Engineer: What surface does this 64-residue minibinder cover on its target, a bacterial GatB/YqeY domain-containing protein?

The target sequence is MKAGERERVQALRLVLSELQKAEKEGGADELAVLRRERKRRREAEEAYREAGRAELAAQEAQEAEIIEAYLPQELSDAELEALVEAGVQSTGASSPRDMGRVIKHVMEAAGGRADGKRVSTKVKEALS

The starting binder is QSDRMTAREFIELMRQLRELHERRGGPISPAMRVYAILLYPAFRRANGGRKDPEVDREYRDFFQ

This is the structural model for those sequences.
């Protein structure tokens, strides 16, 4: 456990740095920090399972579940597509050059329940 | 060398988190709660499960 404990402490120092940076940059999205931390733990879980380290994988999964309890529930694809359609209508968007305006509108309406890449992908599809 | 998180290190990290919280104002954010909730068990595991009264007090005080 010693090597894994050092790595975990270092990861937690980095998390604190990310929170401090988010505050300094004028209210950067703390949900983004939580999502990155959940993702890191899910990836570590997978790596530990592939290495046959089931106990360590379970520890990572448990921490990912703790983080997930503090995140809003993600929008379904249907819900996000509806927001994208509404955003296209609201902005009058008709071409890919309008993507930025639509993405901004949809991100606001989603309230943190869809990440930016997912929104960008759906908007690109809607305007293609 | 030992990779244990010392009580001093835990207290330092919690104080930095408290300072961040105080600068923001308002209730403790979900991200800050998660940070504290993950840090304390990491310290306990690194310290062989032993309790430290100053560490425990610092942890509890954050949530007051």
């Amino acid at each position: 456990m010693k090597a894994g404990e050092r790595e975990r402490v270092q990861a937690l120092r980095l998390v604190l740095s990310e929170l401090q940076k988010a505050e300094k940059e004028g209210g950067a999205d703390e949900l983004a920090v939580l999502r990155r931390e959940r993702k890191r733990r899910r990836e570590a879980e997978e790596a530990y399972r592939e290495a046959g380290r089931a106990e360590l994988a379970a520890q990572e999964a448990q921490e990912a579940e703790i983080i997930e309890a503090y995140l809003p529930q993600e929008l379904s694809d249907a819900e996000l597509e509806a927001l994208v359609e509404a955003g296209v209508q609201s902005t009058g968007a008709s071409s890919p050059r309008d993507m930025g305006r639509v993405i901004k509108h949809v991100m606001e309406a989603a309230g943190g329940r869809a990440d930016g890449k997912r929104v960008s992908t759906k908007v690109k599809e809607a305007l293609s | 060398q030992s990779d244990r998180m010392t009580a001093r290190e835990f207290i330092e990290l919690m104080r930095q988190l408290r300072e961040l919280h105080e600068r923001r104002g308002g209730p403790i954010s979900p991200a800050m709660r998660v940070y504290a909730i993950l840090l304390y068990p990491a310290f306990r595991r690194a310290n062989g499960g032993r309790k430290d009264p100053e560490v425990d007090r610092e942890y509890r005080d954050f949530f007051q």

Analyst: Its two helices cover a helical face where the target's Leu12, Leu16, Leu19, Leu34, Ile66, Ile67 and Tyr70 form a hydrophobic patch edged by charged residues. All structures and outcomes here are computed, with none measured experimentally.

Engineer: Take the best design so far as the baseline. How do p.Met5Leu, p.Ser29Tyr and p.Ala46Lys rate as changes to the binder?

Analyst: Harmful to predicted binding. Baseline Met5 rests against target Val9, Ser29 hydrogen-bonds to target Glu30, and Ala46 has no stable partner. The variant cannot be placed reliably, so the cause is unclear.

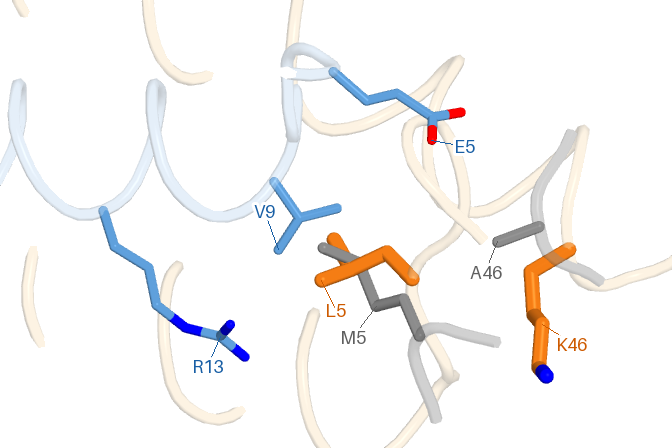
Changes p.Met5Leu and p.Ala46Lys near target Glu5, Val9 and Arg13, with old side chains gray, new ones orange and target residues blue. Throughout, dashed lines are the polar contacts of just the one model drawn; the description keeps to bonds found in a majority of the models.

Engineer: Can the variant with p.Pro41Arg, p.Phe43Tyr and p.Ala46Ser out-bind the baseline?

Analyst: Yes, by a wide predicted margin, and all three carry forward. None of the old residues holds a steady contact. Binder Arg41 now forms a salt bridge with target Glu63, hydrogen-bonds to Gln62 and lies against Ile66. Binder Ser46 only grazes target Val9, and Tyr43 stays unengaged. Arginine's reach and charge plausibly suit this edge, though its contribution is not isolated.

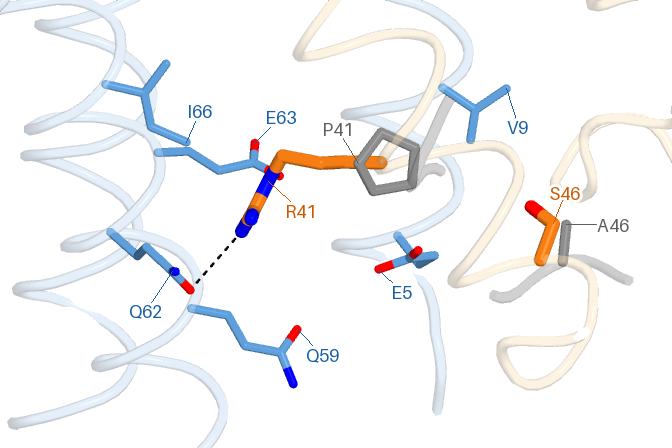
Changes p.Pro41Arg and p.Ala46Ser with target Val9, Gln62, Glu63 and Ile66.

Engineer: Do p.Pro30Trp, p.Ala31Arg and p.Leu38Tyr cost us any binding?

Analyst: Yes, a large loss is predicted. Baseline Pro30 meets target Tyr70, Ala31 meets target Glu30 and Leu34, and Leu38 meets target Glu63 and Ile67. Larger side chains may crowd these sites, but there is no dependable pose to show it.

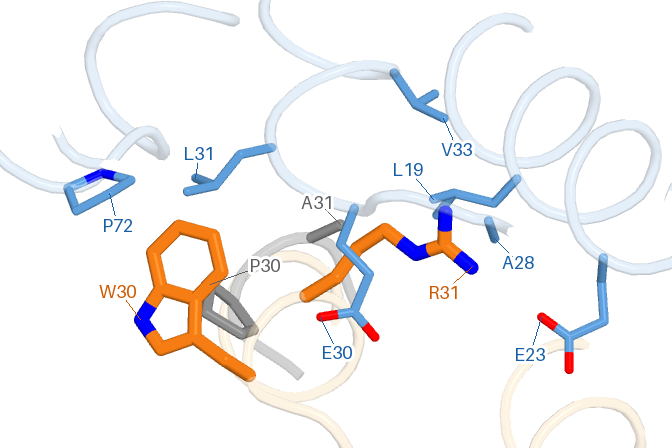
Changes p.Ala31Arg and p.Pro30Trp near target Leu19, Glu30 and Pro72.

Engineer: Is it correct that the variant with p.Ser2Pro and p.Met32Glu outperforms the baseline?

Analyst: No, predicted binding is on par, so the baseline stays. Binder position 2 has no lasting contact either way. Binder Met32 brushes target Glu30, and glutamate puts a like charge there, apparently at little cost.

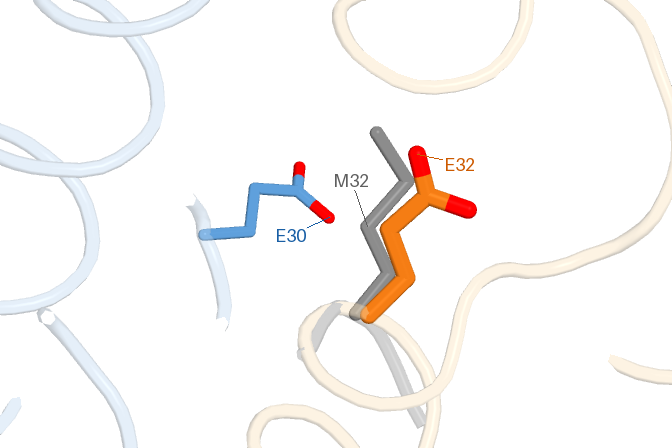
Change p.Met32Glu beside target Glu30.

Engineer: With p.Arg24Asn and p.Arg41Ser, does the binder hold more tightly?

Analyst: No, modelled binding is weaker. Binder Arg24 loses its salt bridge to target Glu30, and Arg41 its hold on target Gln62, Glu63 and Ile66. The shorter, neutral Asn24 and Ser41 scarcely reach target Glu23 and Glu63, respectively. Either loss could be responsible.

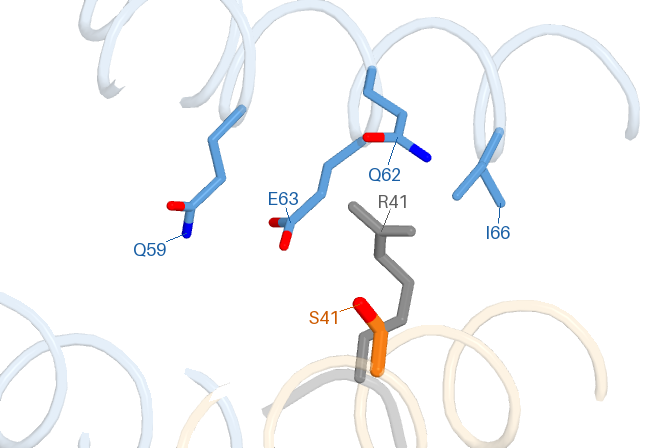
Change p.Arg41Ser with target Gln62, Glu63 and Ile66.

Engineer: Has binding improved with p.Leu17Arg, p.Ala31Pro and p.Arg41Gly?

Analyst: No, it declines sharply in the prediction, and no reliable pose emerges. Charge replaces the binder leucine touching target Leu16, proline may distort the helix beside target Leu34, and glycine cannot bridge to target Glu63. All are possible causes.

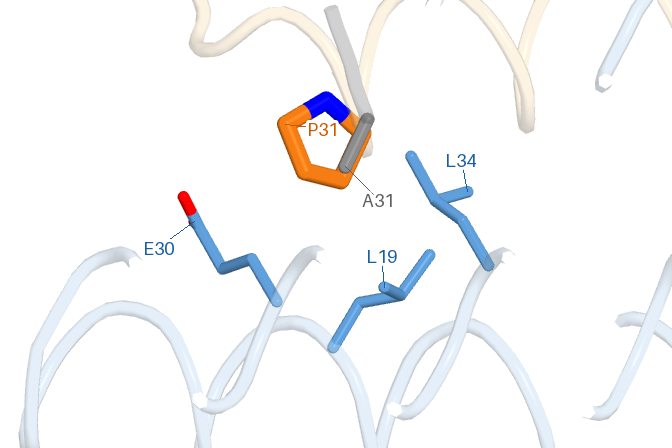
Change p.Ala31Pro near target Leu19, Glu30 and Leu34.

Engineer: How would you rate p.Leu17Tyr with p.Arg24Asn?

Analyst: Very harmful to predicted binding. Binder Tyr17 keeps target Leu16 and adds Leu19, while Asn24 hydrogen-bonds to target Glu23 but gives up the Glu30 salt bridge. The new contacts may not repay the lost charge pair, or the ring may fit poorly.

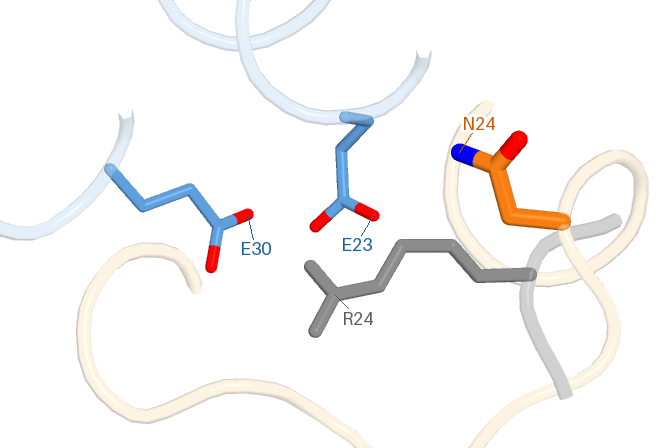
Change p.Arg24Asn with target Glu23 and Glu30.

Engineer: Can p.Gln1Ser with p.Arg45Glu beat the baseline?

Analyst: Yes, stronger binding is predicted, and both are kept. Binder position 1 stays unengaged. Binder Arg45 pairs with target Glu5 and Glu63 but sits against the target's positive Arg8. Glu45 reverses that compromise, pairing with Arg8 while approaching the negative Glu63. Binder Ala42 also gains contact with target Arg8, and Leu38 with target Ile66, which may help.

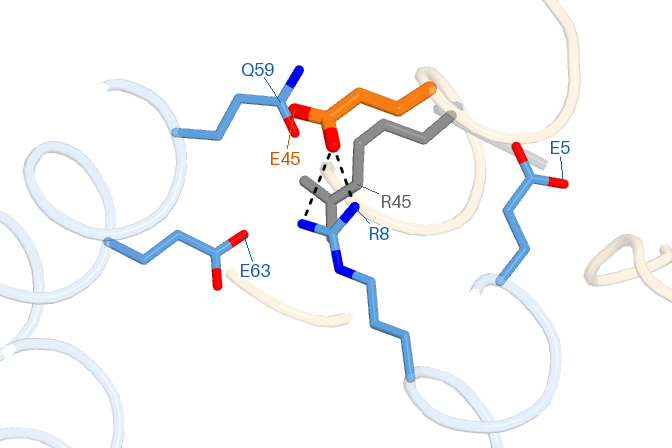
Change p.Arg45Glu among target Glu5, Arg8, Gln59 and Glu63.

Engineer: Is there a cost to p.Asp3Ser, p.Leu20Ile and p.Ile37Val?

Analyst: Yes, a heavy one in modelled binding. Binder position 3 remains marginal, and Ile20 keeps leucine's partners while adding target Leu16. Binder Val37, a carbon smaller, only skims target Ile66 and Tyr70. That looser packing, or isoleucine's lower helix preference at 20, could explain the drop.

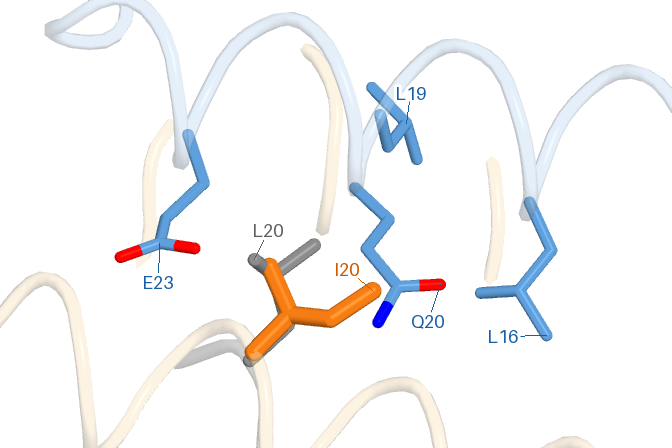
Change p.Leu20Ile with target Leu16, Leu19, Gln20 and Glu23.

Engineer: Is it fair to say p.Glu9Ala, p.Leu17Asp and p.Arg24Pro together outperform the baseline?

Analyst: No, the variant is predicted to underperform badly, with no trustworthy pose. It removes the binder's Glu9, which pairs with target Arg6 and Arg13, and Arg24, which pairs with target Glu30. Aspartate is also probably a poor neighbour for target Leu16, and proline may disrupt the helix.

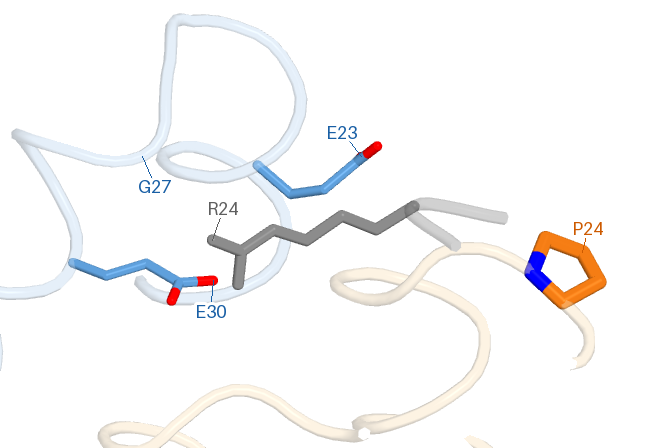
Change p.Arg24Pro, laid onto the earlier design's pose, near target Glu23, Gly27 and Glu30.

Engineer: Does the variant with p.Arg4Phe, p.Leu20Lys and p.Glu45Lys bind more tightly?

Analyst: No, computed binding is much weaker. Binder position 4 loses its backbone hydrogen bond to target Arg6. Binder Lys20 hydrogen-bonds to the backbone of target Leu19 but loses the packing against Glu23. Binder Lys45 switches its salt bridge from target Arg8 to Glu63, with Arg8 now a like-charged neighbour. These effects cannot be separated.

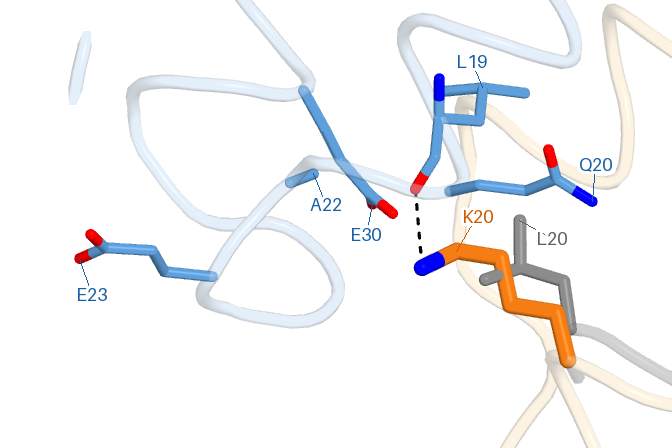
Change p.Leu20Lys near target Leu19, Gln20 and Glu23.

Engineer: Do p.Leu20Tyr and p.Arg23Tyr improve binding?

Analyst: No, it is expected to decline. Binder Tyr20 adds a hydrogen bond to target Glu30, and Tyr23 leans on target Glu23, which arginine only grazes. However, binder Leu13 loses target Arg13, and Gln16 and Leu17 lose target Leu16, suggesting that the rings displace the first helix.

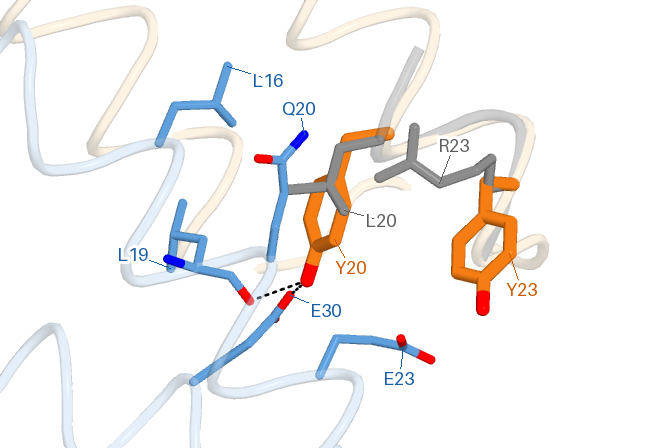
Changes p.Leu20Tyr and p.Arg23Tyr with target Leu16, Glu23 and Glu30.

Engineer: Rate p.Leu13Tyr, p.Leu38Ile and p.Arg41His together.

Analyst: Strongly harmful, by prediction. Binder Tyr13 still meets target Arg13, and Ile38 exchanges target Ile66 for Leu12. Binder His41 hydrogen-bonds to target Gln62 and Glu63 but lacks arginine's salt bridge and contact with Ile66. Shorter and mostly uncharged, histidine may be an incomplete substitute.

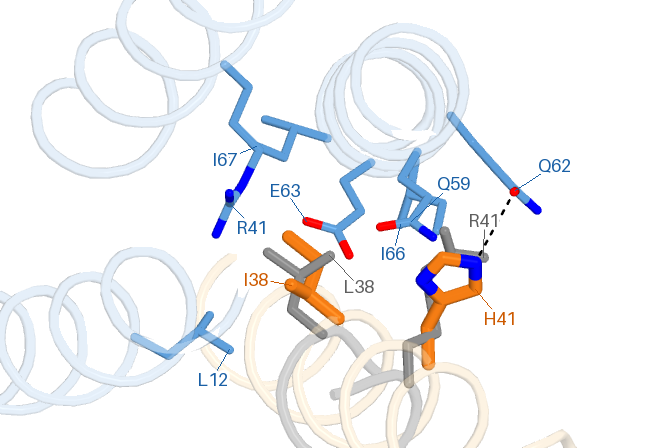
Changes p.Arg41His and p.Leu38Ile with target Leu12, Gln62, Glu63 and Ile66.

Engineer: Can a variant carrying p.Arg8Ala, p.Glu45Lys and p.Asn47His out-bind the baseline?

Analyst: Yes, it is predicted to, and it becomes the baseline. Binder positions 8 and 47 have no steady contacts before or after. Binder Lys45 trades the salt bridge with target Arg8 for a hydrogen bond to Gln59. The like-charge approaches of binder Glu45 to target Glu63 and binder Arg41 to target Arg8 disappear. That may help, but lysine also features in an earlier losing variant and cannot take the credit alone.

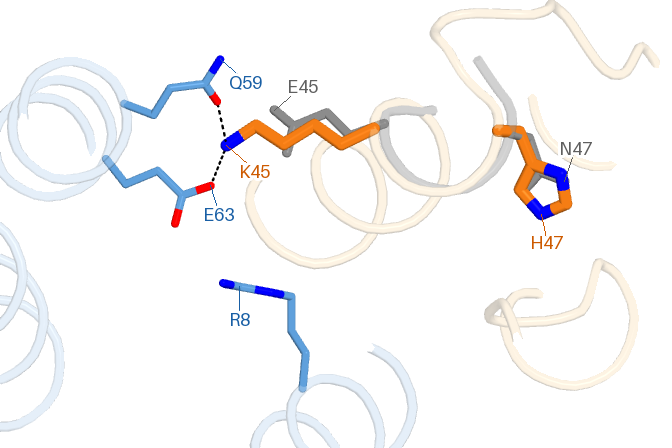
Changes p.Glu45Lys and p.Asn47His with target Arg8, Gln59 and Glu63.

Engineer: Do we give up anything with p.Ser1Glu, p.Asp3Tyr and p.Pro30Tyr?

Analyst: Yes, a great deal of predicted binding. Binder position 1 loses a faint touch on target Glu5, Tyr3 keeps target Arg6 and adds Val9, and Tyr30 still meets target Tyr70. Meanwhile target Arg6 loses its hydrogen bond with binder Arg4 and salt bridge with binder Glu9, which may outweigh the added packing.

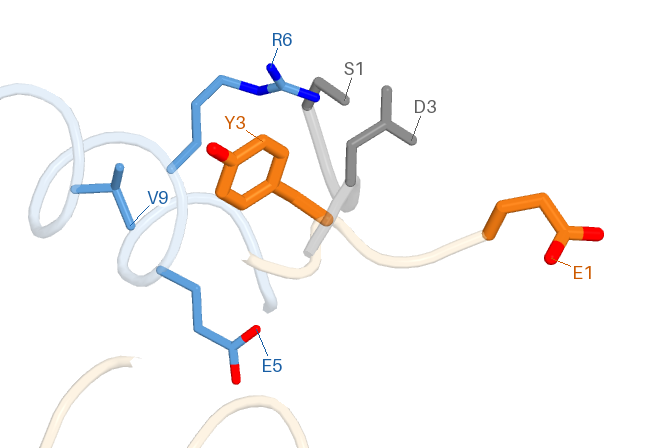
Changes p.Asp3Tyr and p.Ser1Glu near target Glu5, Arg6 and Val9.

Engineer: Would it be correct to rank p.Leu17Asp, p.Ser29His and p.Ala31Phe together above the baseline?

Analyst: No, modelled binding falls far below it, without a credible pose. Aspartate probably suits target Leu16 poorly, histidine may forfeit serine's hydrogen bond to target Glu30, and phenylalanine may overfill alanine's place against target Leu34.

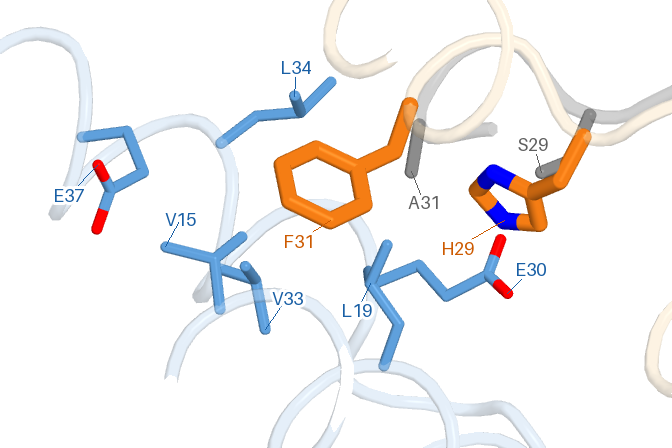
Changes p.Ala31Phe and p.Ser29His, laid onto the earlier design's pose, near target Leu19, Glu30 and Leu34.

Engineer: Is binding tighter with p.Met32Leu and p.Lys45Asp?

Analyst: No, predicted binding is essentially unchanged, and neither is adopted. Binder Leu32, like methionine, hardly touches the target. Binder Asp45 exchanges the hydrogen bond to target Gln59 for a salt bridge with target Arg8 but sits near Glu63, so attraction and repulsion may cancel.

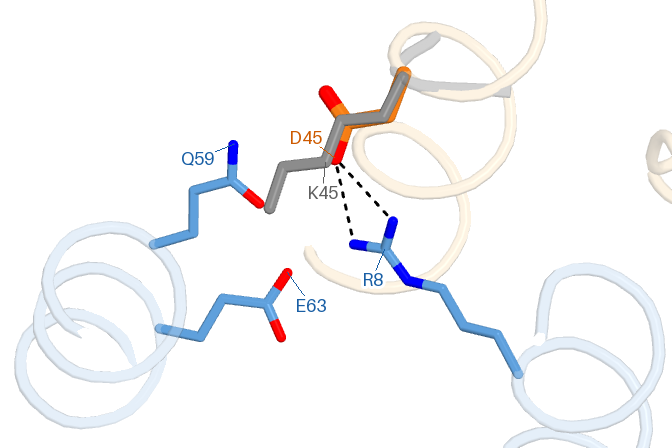
Change p.Lys45Asp among target Arg8, Gln59 and Glu63.

Engineer: Which design is best overall?

Analyst: The one carrying p.Gln1Ser, p.Arg8Ala, p.Pro41Arg, p.Phe43Tyr, p.Arg45Lys, p.Ala46Ser and p.Asn47His. It has a confidently modelled interface and is predicted to bind far better than the start.

Its sequence is SSDRMTAAEFIELMRQLRELHERRGGPISPAMRVYAILLYRAYRKSHGGRKDPEVDREYRDFFQ

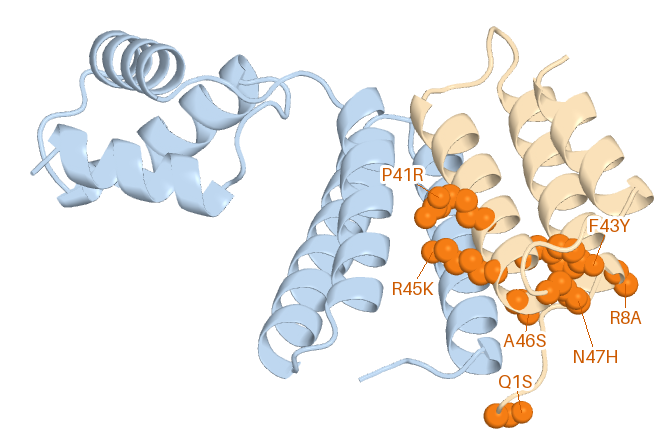
The final complex, with the target pale blue, the binder pale orange and side chains that differ from the start as orange spheres.

Engineer: What does this target want from a binder?

Analyst: The predictions favor aliphatic side chains over the hydrophobic patch, namely binder Leu17, Leu20, Ile37 and Leu38, with compact Ser29, Pro30 and Ala31 where the second helix begins. Binder Val34 and Tyr35 also cover the patch, though no variant probes them.

Around the rim, they favor long, charged side chains: binder Arg41 for target Glu63, Arg24 for target Glu30, and Glu9 for target Arg6 and Arg13. Binder position 45 lies between opposite charges and accommodates either sign.

Because the changes come in groups, the cautions are inferences: avoid charge at binder positions 17 and 20, bulk at 29 to 31, new prolines in the helices, and shorter replacements at 24, 37 and 41.